# Nanobody substitutions at the surface of a bacterial four-helix bundle

The target is a bacterial four-helix bundle protein. Its site is an almost entirely helical surface, where tyrosines and aliphatic side chains lie among polar, often acidic residues.

Target sequence: MYEDINKLVVFQKAHVLVLEIYKITRHFPREEQYGLMSQMKRAAVSIPSNIAEGRARGSTKEYKRFLLIARGSLEELKYQIYLSKDLKFINQAQYEELITKVDQVGRMLNGLVRKIEG

Starting nanobody: QVQLQESGGGLVQPGGSLRLSCAASGFTIRSYVMNWVRQAPGEGREWVSSIMQRSGRTYYADSVKGRFTIARDNVKNTLYLLMDSLKSDDTAVYYCARFNFARVRSENPYDSWGQGTQVTVSS

Modelled complex:
């Protein structure tokens, strides 16, 4: 039904965001290994995972449902990035760079949801 | 008008328990990430706990994990912090605060704060 997911730009950008989250969280305090570090990686991975799952489903209704789940995970990640800055695990420049990437994925997700309705 | 009002603080002995409440008006708490933040005398504000708007997933500062529980009652529009096994280090003014995603790029994305409630842990 749908072309190769690797050609889907929102999936590509979500993947890059995952890689960035893994990179940045390496420098978090060790006590966050099972706390904020783990939660951020989980939220980040959930985004492209739900895009892929929804795309593999046999209906537009299911695709939209999984895209909305991905959007929810993106919102959770956005808060976690802010919390990381507030706790001083990342600096302001790192924070602004990550928020920009999150917002880009968010705009693309919203566009994709609108496109599959039509 | 958005308002947050904390209550339930007090003086307690080490090992004791308290339940803090934060009554919200002018908005629906389940539509926002809600937070507890504390400030000890002479120190900056320290994030304590959060509850996500949609998922209800909870987060805790390492210093309070296993001892504190954040909860909300969407019918009463009230946020709670259940505090067990209290220590002297928990002595602080506790605030509830609302996170606003529209302000995530601003200097302070918490757009509403309560007046705070004092928790004092002393023998």

All structures are predictions, and every effect on binding is computed from the modelled interface rather than measured. Numbering is sequential along each chain and follows no antibody scheme.

Initially, target Tyr79 is surrounded by binder Val33, Ser50, Met52, Phe99 and Phe101, and hydrogen-bonds to binder Asn35 and Ser50. Framework Trp47 covers target Leu83 and Leu87. Each candidate derives from the best design so far, the incumbent, and is compared with it. All substitutions are in the binder.

## CDR3 at target Tyr82 and the neighbouring CDR1 and CDR2 contacts

Candidate 1 carries p.Asn108Tyr + p.Pro109Met in CDR3. Asn108 has no steady partner, while Pro109 rests against target Tyr82. The predicted interface is much less stable than that of the starting design. No reliable pose emerges, so new contacts cannot be assigned. Losing proline may loosen the loop, but neither substitution is isolated here.

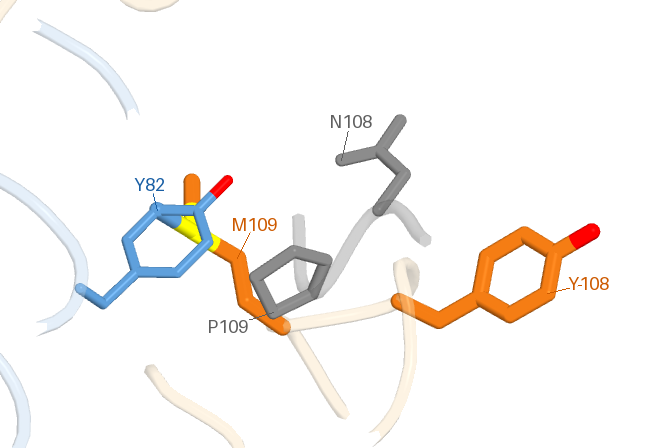
Binder p.Asn108Tyr + p.Pro109Met beside target Tyr82, with old side chains in gray, new ones in orange and target residues in blue. Throughout, dashed lines are the polar contacts of just the one model drawn; the description keeps to bonds found in a majority of the models.

Candidate 2 combines p.Val33Met + p.Tyr59His. Val33 in CDR1 touches target Tyr79, and Tyr59 in CDR2 meets target Gln39 and hydrogen-bonds to Glu76 and Gln80. With both in place, predicted binding is far weaker than for the incumbent. The binder's placement is uncertain. Methionine could crowd target Tyr79, and histidine could fall short of the tyrosine's polar partners.

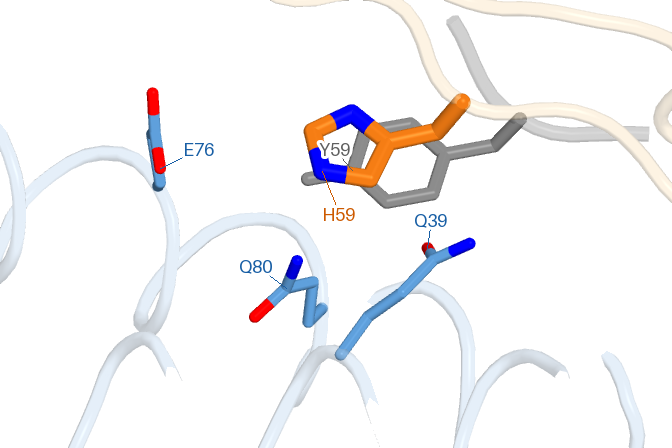
Binder p.Tyr59His with target Gln39, Glu76 and Gln80.

Candidate 3 introduces p.Tyr110His in CDR3, where the tyrosine lies against target Tyr82. The substitution is a predicted improvement for binding and is carried forward. Histidine keeps that contact. Elsewhere, binder Tyr59 gains packing with target Leu36 and Leu83, and binder Lys65 forms a salt bridge with target Glu32. The smaller ring may let the nanobody settle more closely across the site.

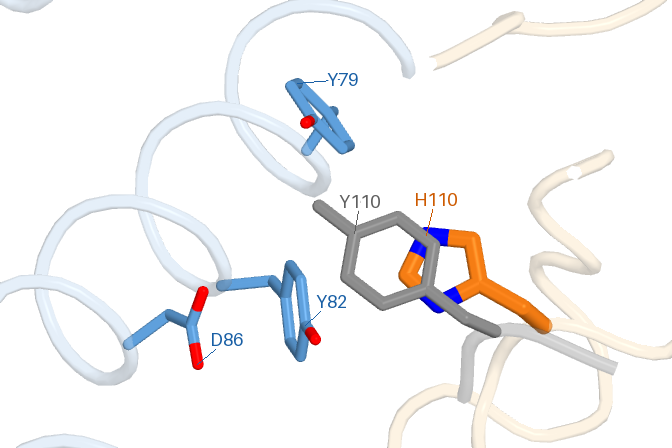
Binder p.Tyr110His with target Tyr79, Tyr82 and Asp86.

## CDR2 around target Glu76 and CDR3 around target Ile99

Candidate 4 examines p.Arg57Ile in CDR2. Arg57 touches target Gln39 and forms a salt bridge with Glu76, though it also sits near the like-charged target Arg42. Modelled binding is greatly diminished, and no dependable pose is found. A wholly nonpolar side chain probably suits this charged patch poorly.

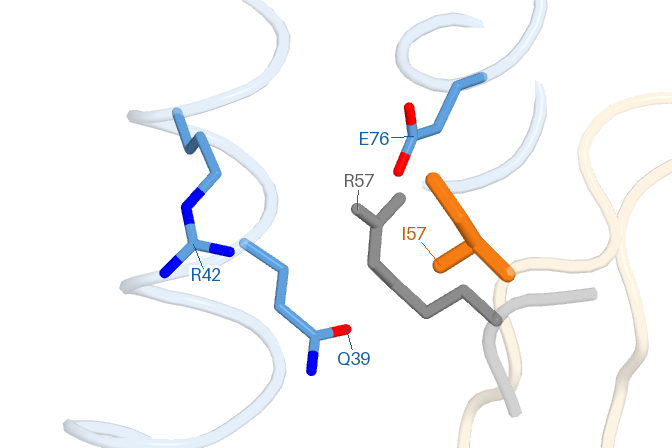
Binder p.Arg57Ile with target Gln39, Arg42 and Glu76.

Candidate 5, p.Arg57Ser + p.Arg105Tyr, replaces the same arginine and another in CDR3. Arg105 lies along target Ile99, hydrogen-bonds to Thr100 and pairs with Asp103. The resulting interface is predicted to be far less stable, and its contacts are unresolved. Removing positive charge from separate acidic patches may be costly, although each substitution's share is unknown.

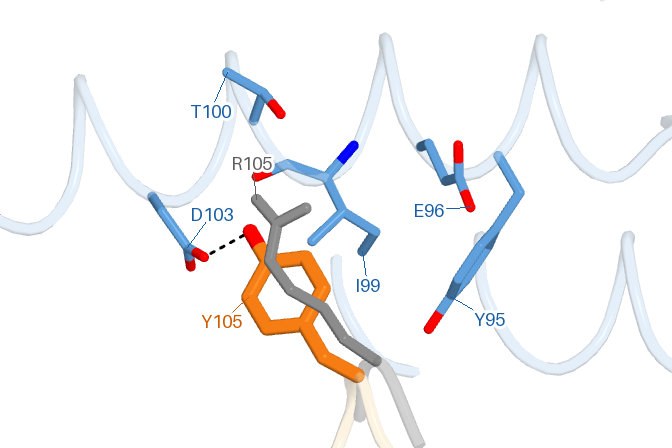
Binder p.Arg105Tyr with target Tyr95, Glu96, Ile99, Thr100 and Asp103.

Candidate 6 carries p.Tyr59Ser alone. In the incumbent, this tyrosine contacts target Leu36, Gln39 and Leu83 and hydrogen-bonds to Glu76 and Gln80. With serine in place, computed binding is much weaker, and the complex has no well-defined arrangement. Serine retains a hydroxyl but presumably lacks both the reach and the packing surface of the ring.

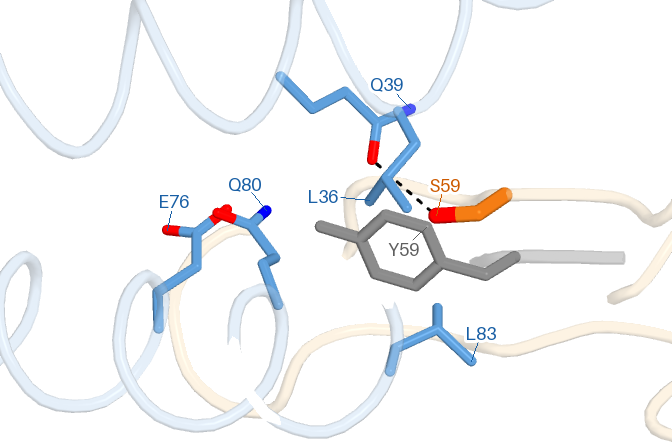
Binder p.Tyr59Ser with target Leu36, Gln39, Glu76, Gln80 and Leu83.

Candidate 7, p.Tyr59Pro + p.Val104Asp, alters that tyrosine together with CDR3 Val104, which sits against target Lys78 and Ile99 and makes a backbone hydrogen bond to Tyr95. The pair is a large setback for predicted binding and yields no trustworthy pose. Proline cannot supply tyrosine's hydrogen bonds, and aspartate may be poorly tolerated at a nonpolar contact.

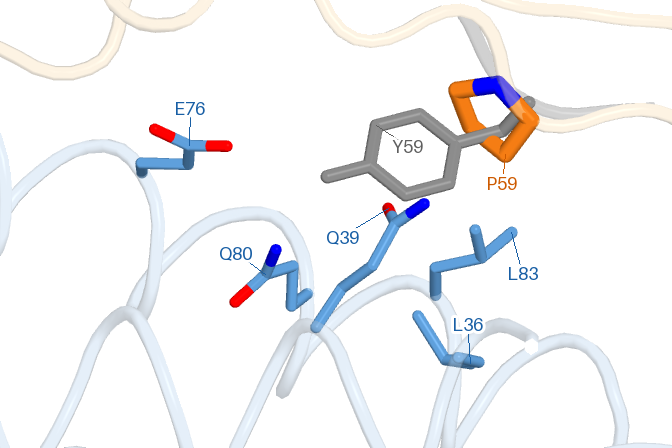
Binder p.Tyr59Pro, laid onto the incumbent's pose, with target Leu36, Gln39, Glu76, Gln80 and Leu83.

Candidate 8 examines p.Met52Tyr + p.Arg57Glu in CDR2. Met52 lies across target Glu76 and Tyr79, and Arg57 pairs with the same glutamate. Expected binding is sharply diminished. Without a reliable structure, the possible causes remain inferences: the new carboxylate may repel target Glu76, and a rigid ring may not fit where flexible methionine does.

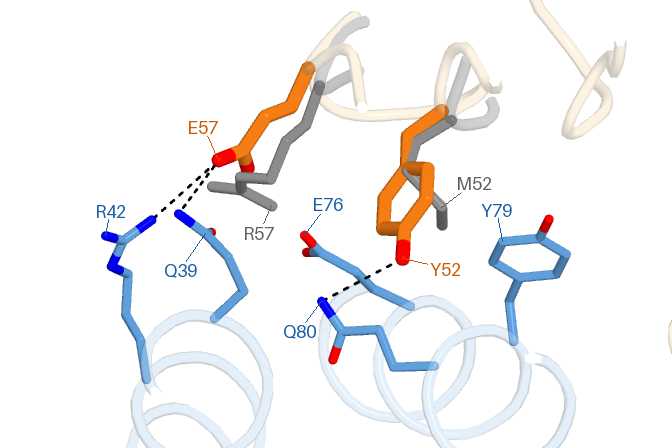
Binder p.Met52Tyr + p.Arg57Glu with target Gln39, Arg42, Glu76, Tyr79 and Gln80.

Candidate 9, p.Arg57Trp + p.Val104Tyr, places aromatic rings at the CDR2 contact with target Glu76 and the CDR3 contact with target Lys78 and Ile99. The modelled interface is much less stable, with no settled geometry. Either ring could be too bulky for its position.

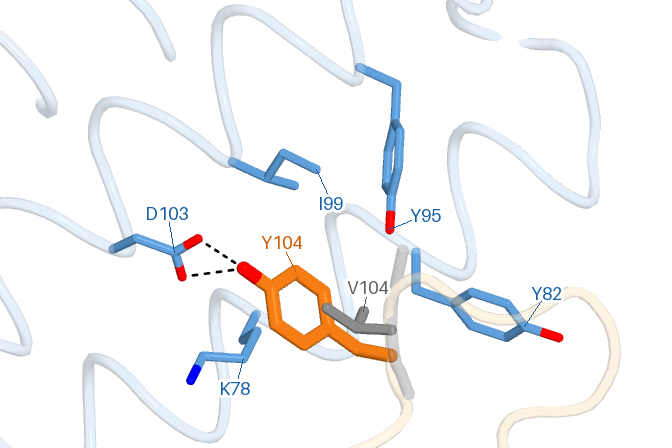
Binder p.Val104Tyr with target Lys78, Tyr82, Tyr95, Ile99 and Asp103.

## Loop contacts along the target helix from Glu76 to Tyr82

Candidate 10 carries only p.Pro109Ile, at a CDR3 contact with target Tyr82. With isoleucine in place, predicted binding is far weaker than for the incumbent, and the binder cannot be placed with confidence. Since isoleucine is also nonpolar, proline's compact shape or its restraint of the backbone is probably what matters.

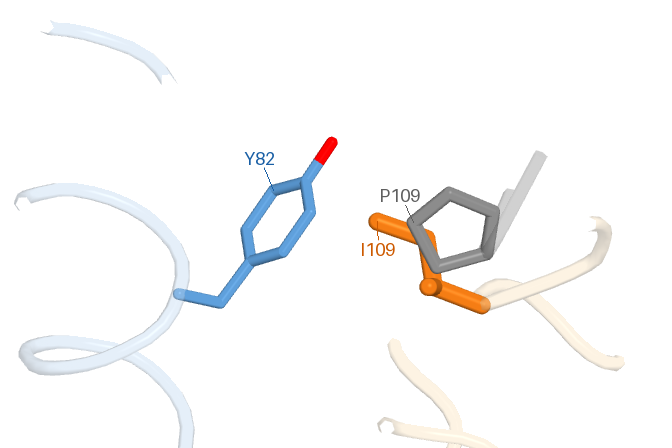
Binder p.Pro109Ile beside target Tyr82.

Candidate 11 introduces p.Arg57Thr + p.Val104Ile. Arg57 pairs with target Glu76 near Arg42, while Val104 touches target Lys78 and Ile99. The combination is a predicted improvement for binding and becomes the incumbent. Thr57 only grazes target Glu76. Ile104 keeps valine's contacts and adds target Tyr82, and binder Tyr59 now reaches target Tyr79.

The salt bridge at position 57 is therefore dispensable in this setting. Threonine may relieve repulsion from target Arg42 while staying polar, and the extra carbon of Ile104 may fill spare room. Neither substitution can be credited alone.

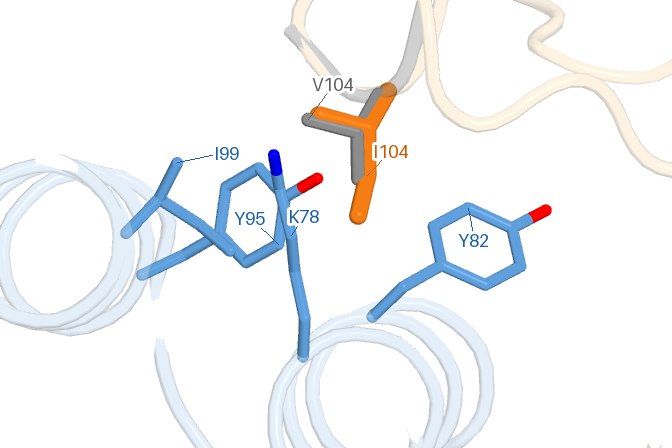
Binder p.Val104Ile with target Lys78, Tyr82, Tyr95 and Ile99.

Candidate 12 examines p.Met52Tyr + p.Ser55Ile in CDR2. Met52 contacts target Glu76 and Tyr79, whereas Ser55 merely brushes Glu76. Computed binding is greatly diminished, and new contacts cannot be read reliably. Tyr52 is shared with candidate 8, which suggests crowding at that position, but the accompanying substitution could be responsible in each case.

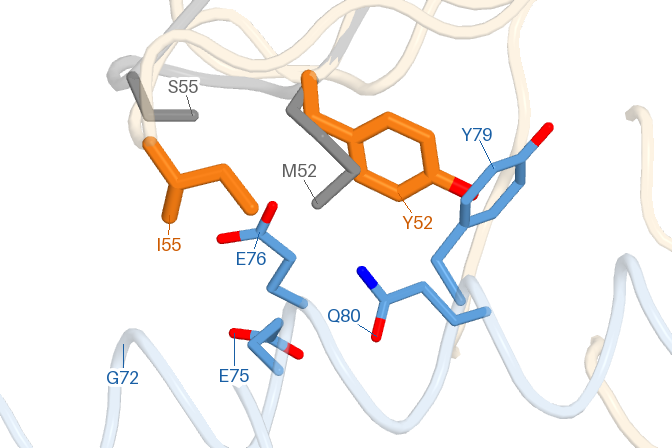
Binder p.Met52Tyr + p.Ser55Ile, laid onto the incumbent's pose, with target Gly72, Glu75, Glu76, Tyr79 and Gln80.

## The CDR1 periphery and CDR3 packing

Candidate 13 carries p.Arg30Ser in CDR1, where arginine has no lasting contact with the target. The predicted interface is about as stable as before, and the incumbent keeps Arg30. Serine likewise finds no steady partner, consistent with a position outside the interface.

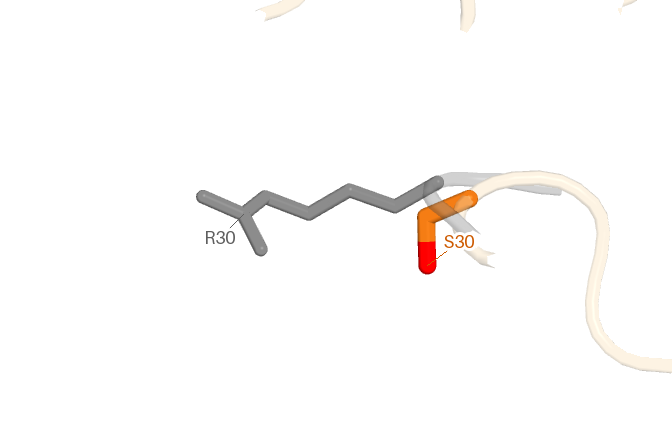
Binder p.Arg30Ser, with no target residue near enough to be drawn.

Candidate 14 combines p.Ile104Glu + p.Pro109Ile. Both original CDR3 residues touch target Tyr82, and Ile104 also meets target Lys78 and Ile99. With this pair in place, modelled binding is much weaker than for the incumbent, and no convincing pose results. The proline substitution may suffice to explain this, given candidate 10, so glutamate's own effect is unclear.

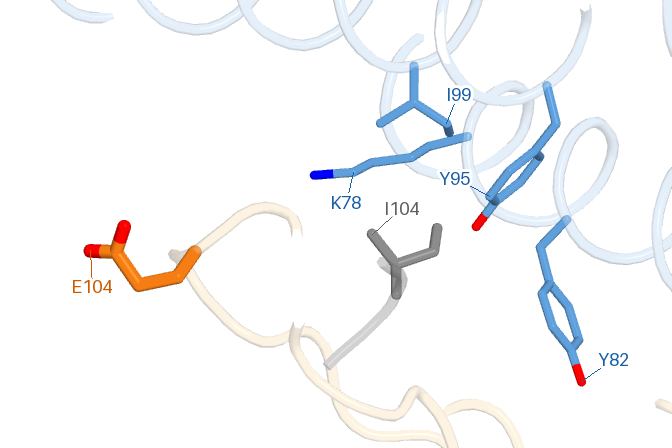
Binder p.Ile104Glu, laid onto the incumbent's pose, with target Lys78, Tyr82, Tyr95 and Ile99.

## The acidic target residues Glu75 and Asp103

Candidate 15 introduces p.Gln53His + p.Glu107Ser. Gln53 in CDR2 makes marginal contact with target Glu75, and Glu107 in CDR3 has no steady partner. The pair is an improvement for predicted binding and is retained. His53 lies against target Glu75 and hydrogen-bonds to it, while Ser107 remains unengaged. The histidine contact is a plausible cause, but removing a negative charge from a binder facing an acidic surface could also contribute.

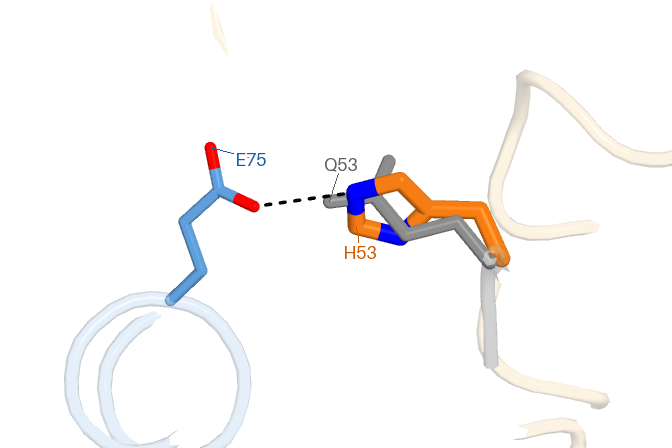
Binder p.Gln53His beside target Glu75.

Candidate 16 examines p.Phe101Arg in CDR3, where the phenyl ring spans target Glu75, Lys78 and Tyr79. Predicted binding is greatly diminished. Arg101 forms a salt bridge with target Glu75 but gives up the ring's other partners. Binder His53 loses its hydrogen bond to that glutamate, and binder Tyr59 loses packing with target Tyr79 and Gln80.

New contacts join binder Arg54, Ser55 and Arg105 to target Gly72, Glu76 and Glu96, respectively. They apparently cannot make up for the loss of aromatic packing at the centre of the site.

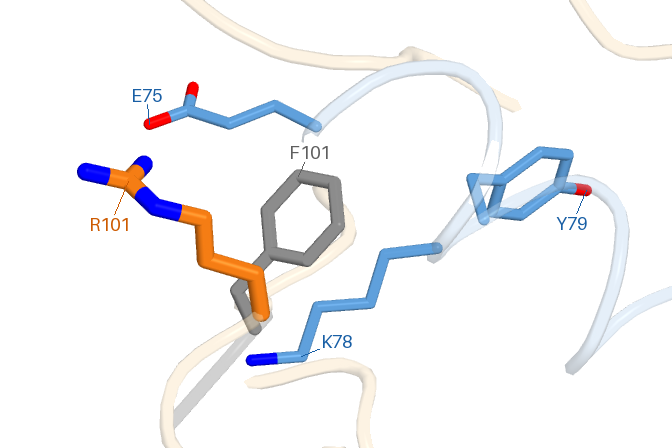
Binder p.Phe101Arg with target Glu75, Lys78 and Tyr79.

Candidate 17 carries p.Arg54Gly + p.Arg105Gly. Arg54 in CDR2 skims target Glu75, while Arg105 in CDR3 rests on target Ile99 and pairs with Asp103. The computed interface is far less stable, and its geometry is uncertain. Glycine removes these side-chain interactions and may make both loops more flexible, although the two positions cannot be separated.

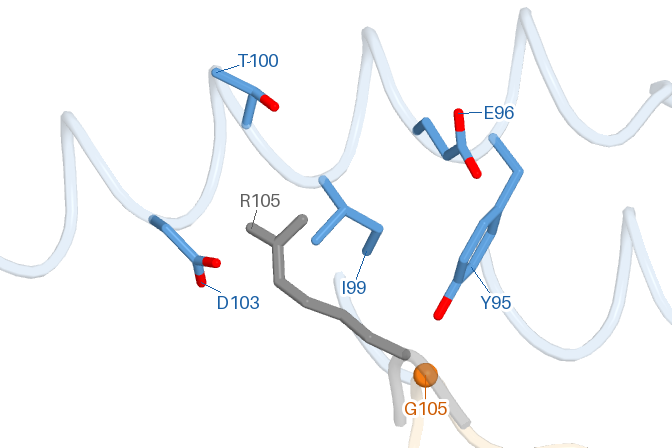
Binder p.Arg105Gly with target Tyr95, Glu96, Ile99, Thr100 and Asp103.

## The whole interface

The best design is candidate 15, which carries p.Gln53His + p.Arg57Thr + p.Val104Ile + p.Glu107Ser + p.Tyr110His relative to the start. Its predicted binding is far better than that of the starting nanobody, and its interface is modelled with moderate confidence.

Final nanobody: QVQLQESGGGLVQPGGSLRLSCAASGFTIRSYVMNWVRQAPGEGREWVSSIMHRSGTTYYADSVKGRFTIARDNVKNTLYLLMDSLKSDDTAVYYCARFNFARIRSSNPHDSWGQGTQVTVSS

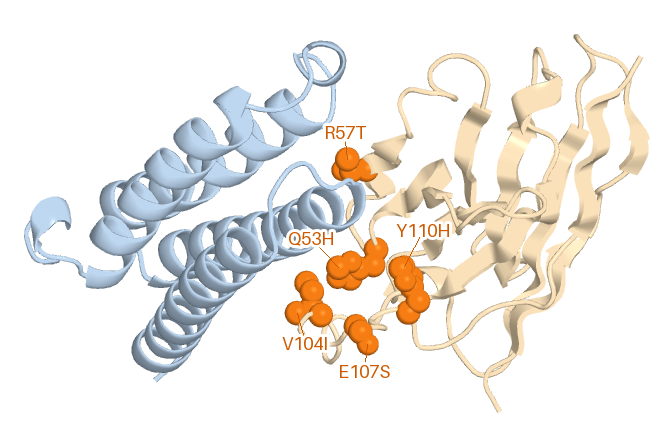
The final complex, with the target in pale blue, the binder in pale orange and side chains that differ from the start as orange spheres.

The predictions favor an aromatic and aliphatic centre around target Tyr79 and Tyr82. Binder Tyr59 supplies both packing and hydrogen bonds, Phe101 a nonpolar ring, and Pro109 a compact, rigid contact. Single substitutions support keeping all three. Binder Val33 and Met52 are changed only in pairs, and the roles of Asn35, Trp47, Ser50 and Phe99 rest on modelled contacts alone.

Around this centre, the predictions favor histidine at binder position 110 and, on evidence from paired substitutions, a medium-sized aliphatic residue at 104. The acidic target residues appear best met by polar or basic binder partners: Glu75 by His53, Glu32 by Lys65, Asp103 by Arg105, and Glu76 by Thr57, which hydrogen-bonds to it in the final model.

The predictions disfavor shortening binder Tyr59, replacing Pro109 with a larger nonpolar residue, placing isoleucine at 57, or trading the Phe101 ring for a salt bridge. Less certainly, they also argue against bulky rings at 52, 57 or 104, acidic side chains at 57 or 104, and the removal of Arg105.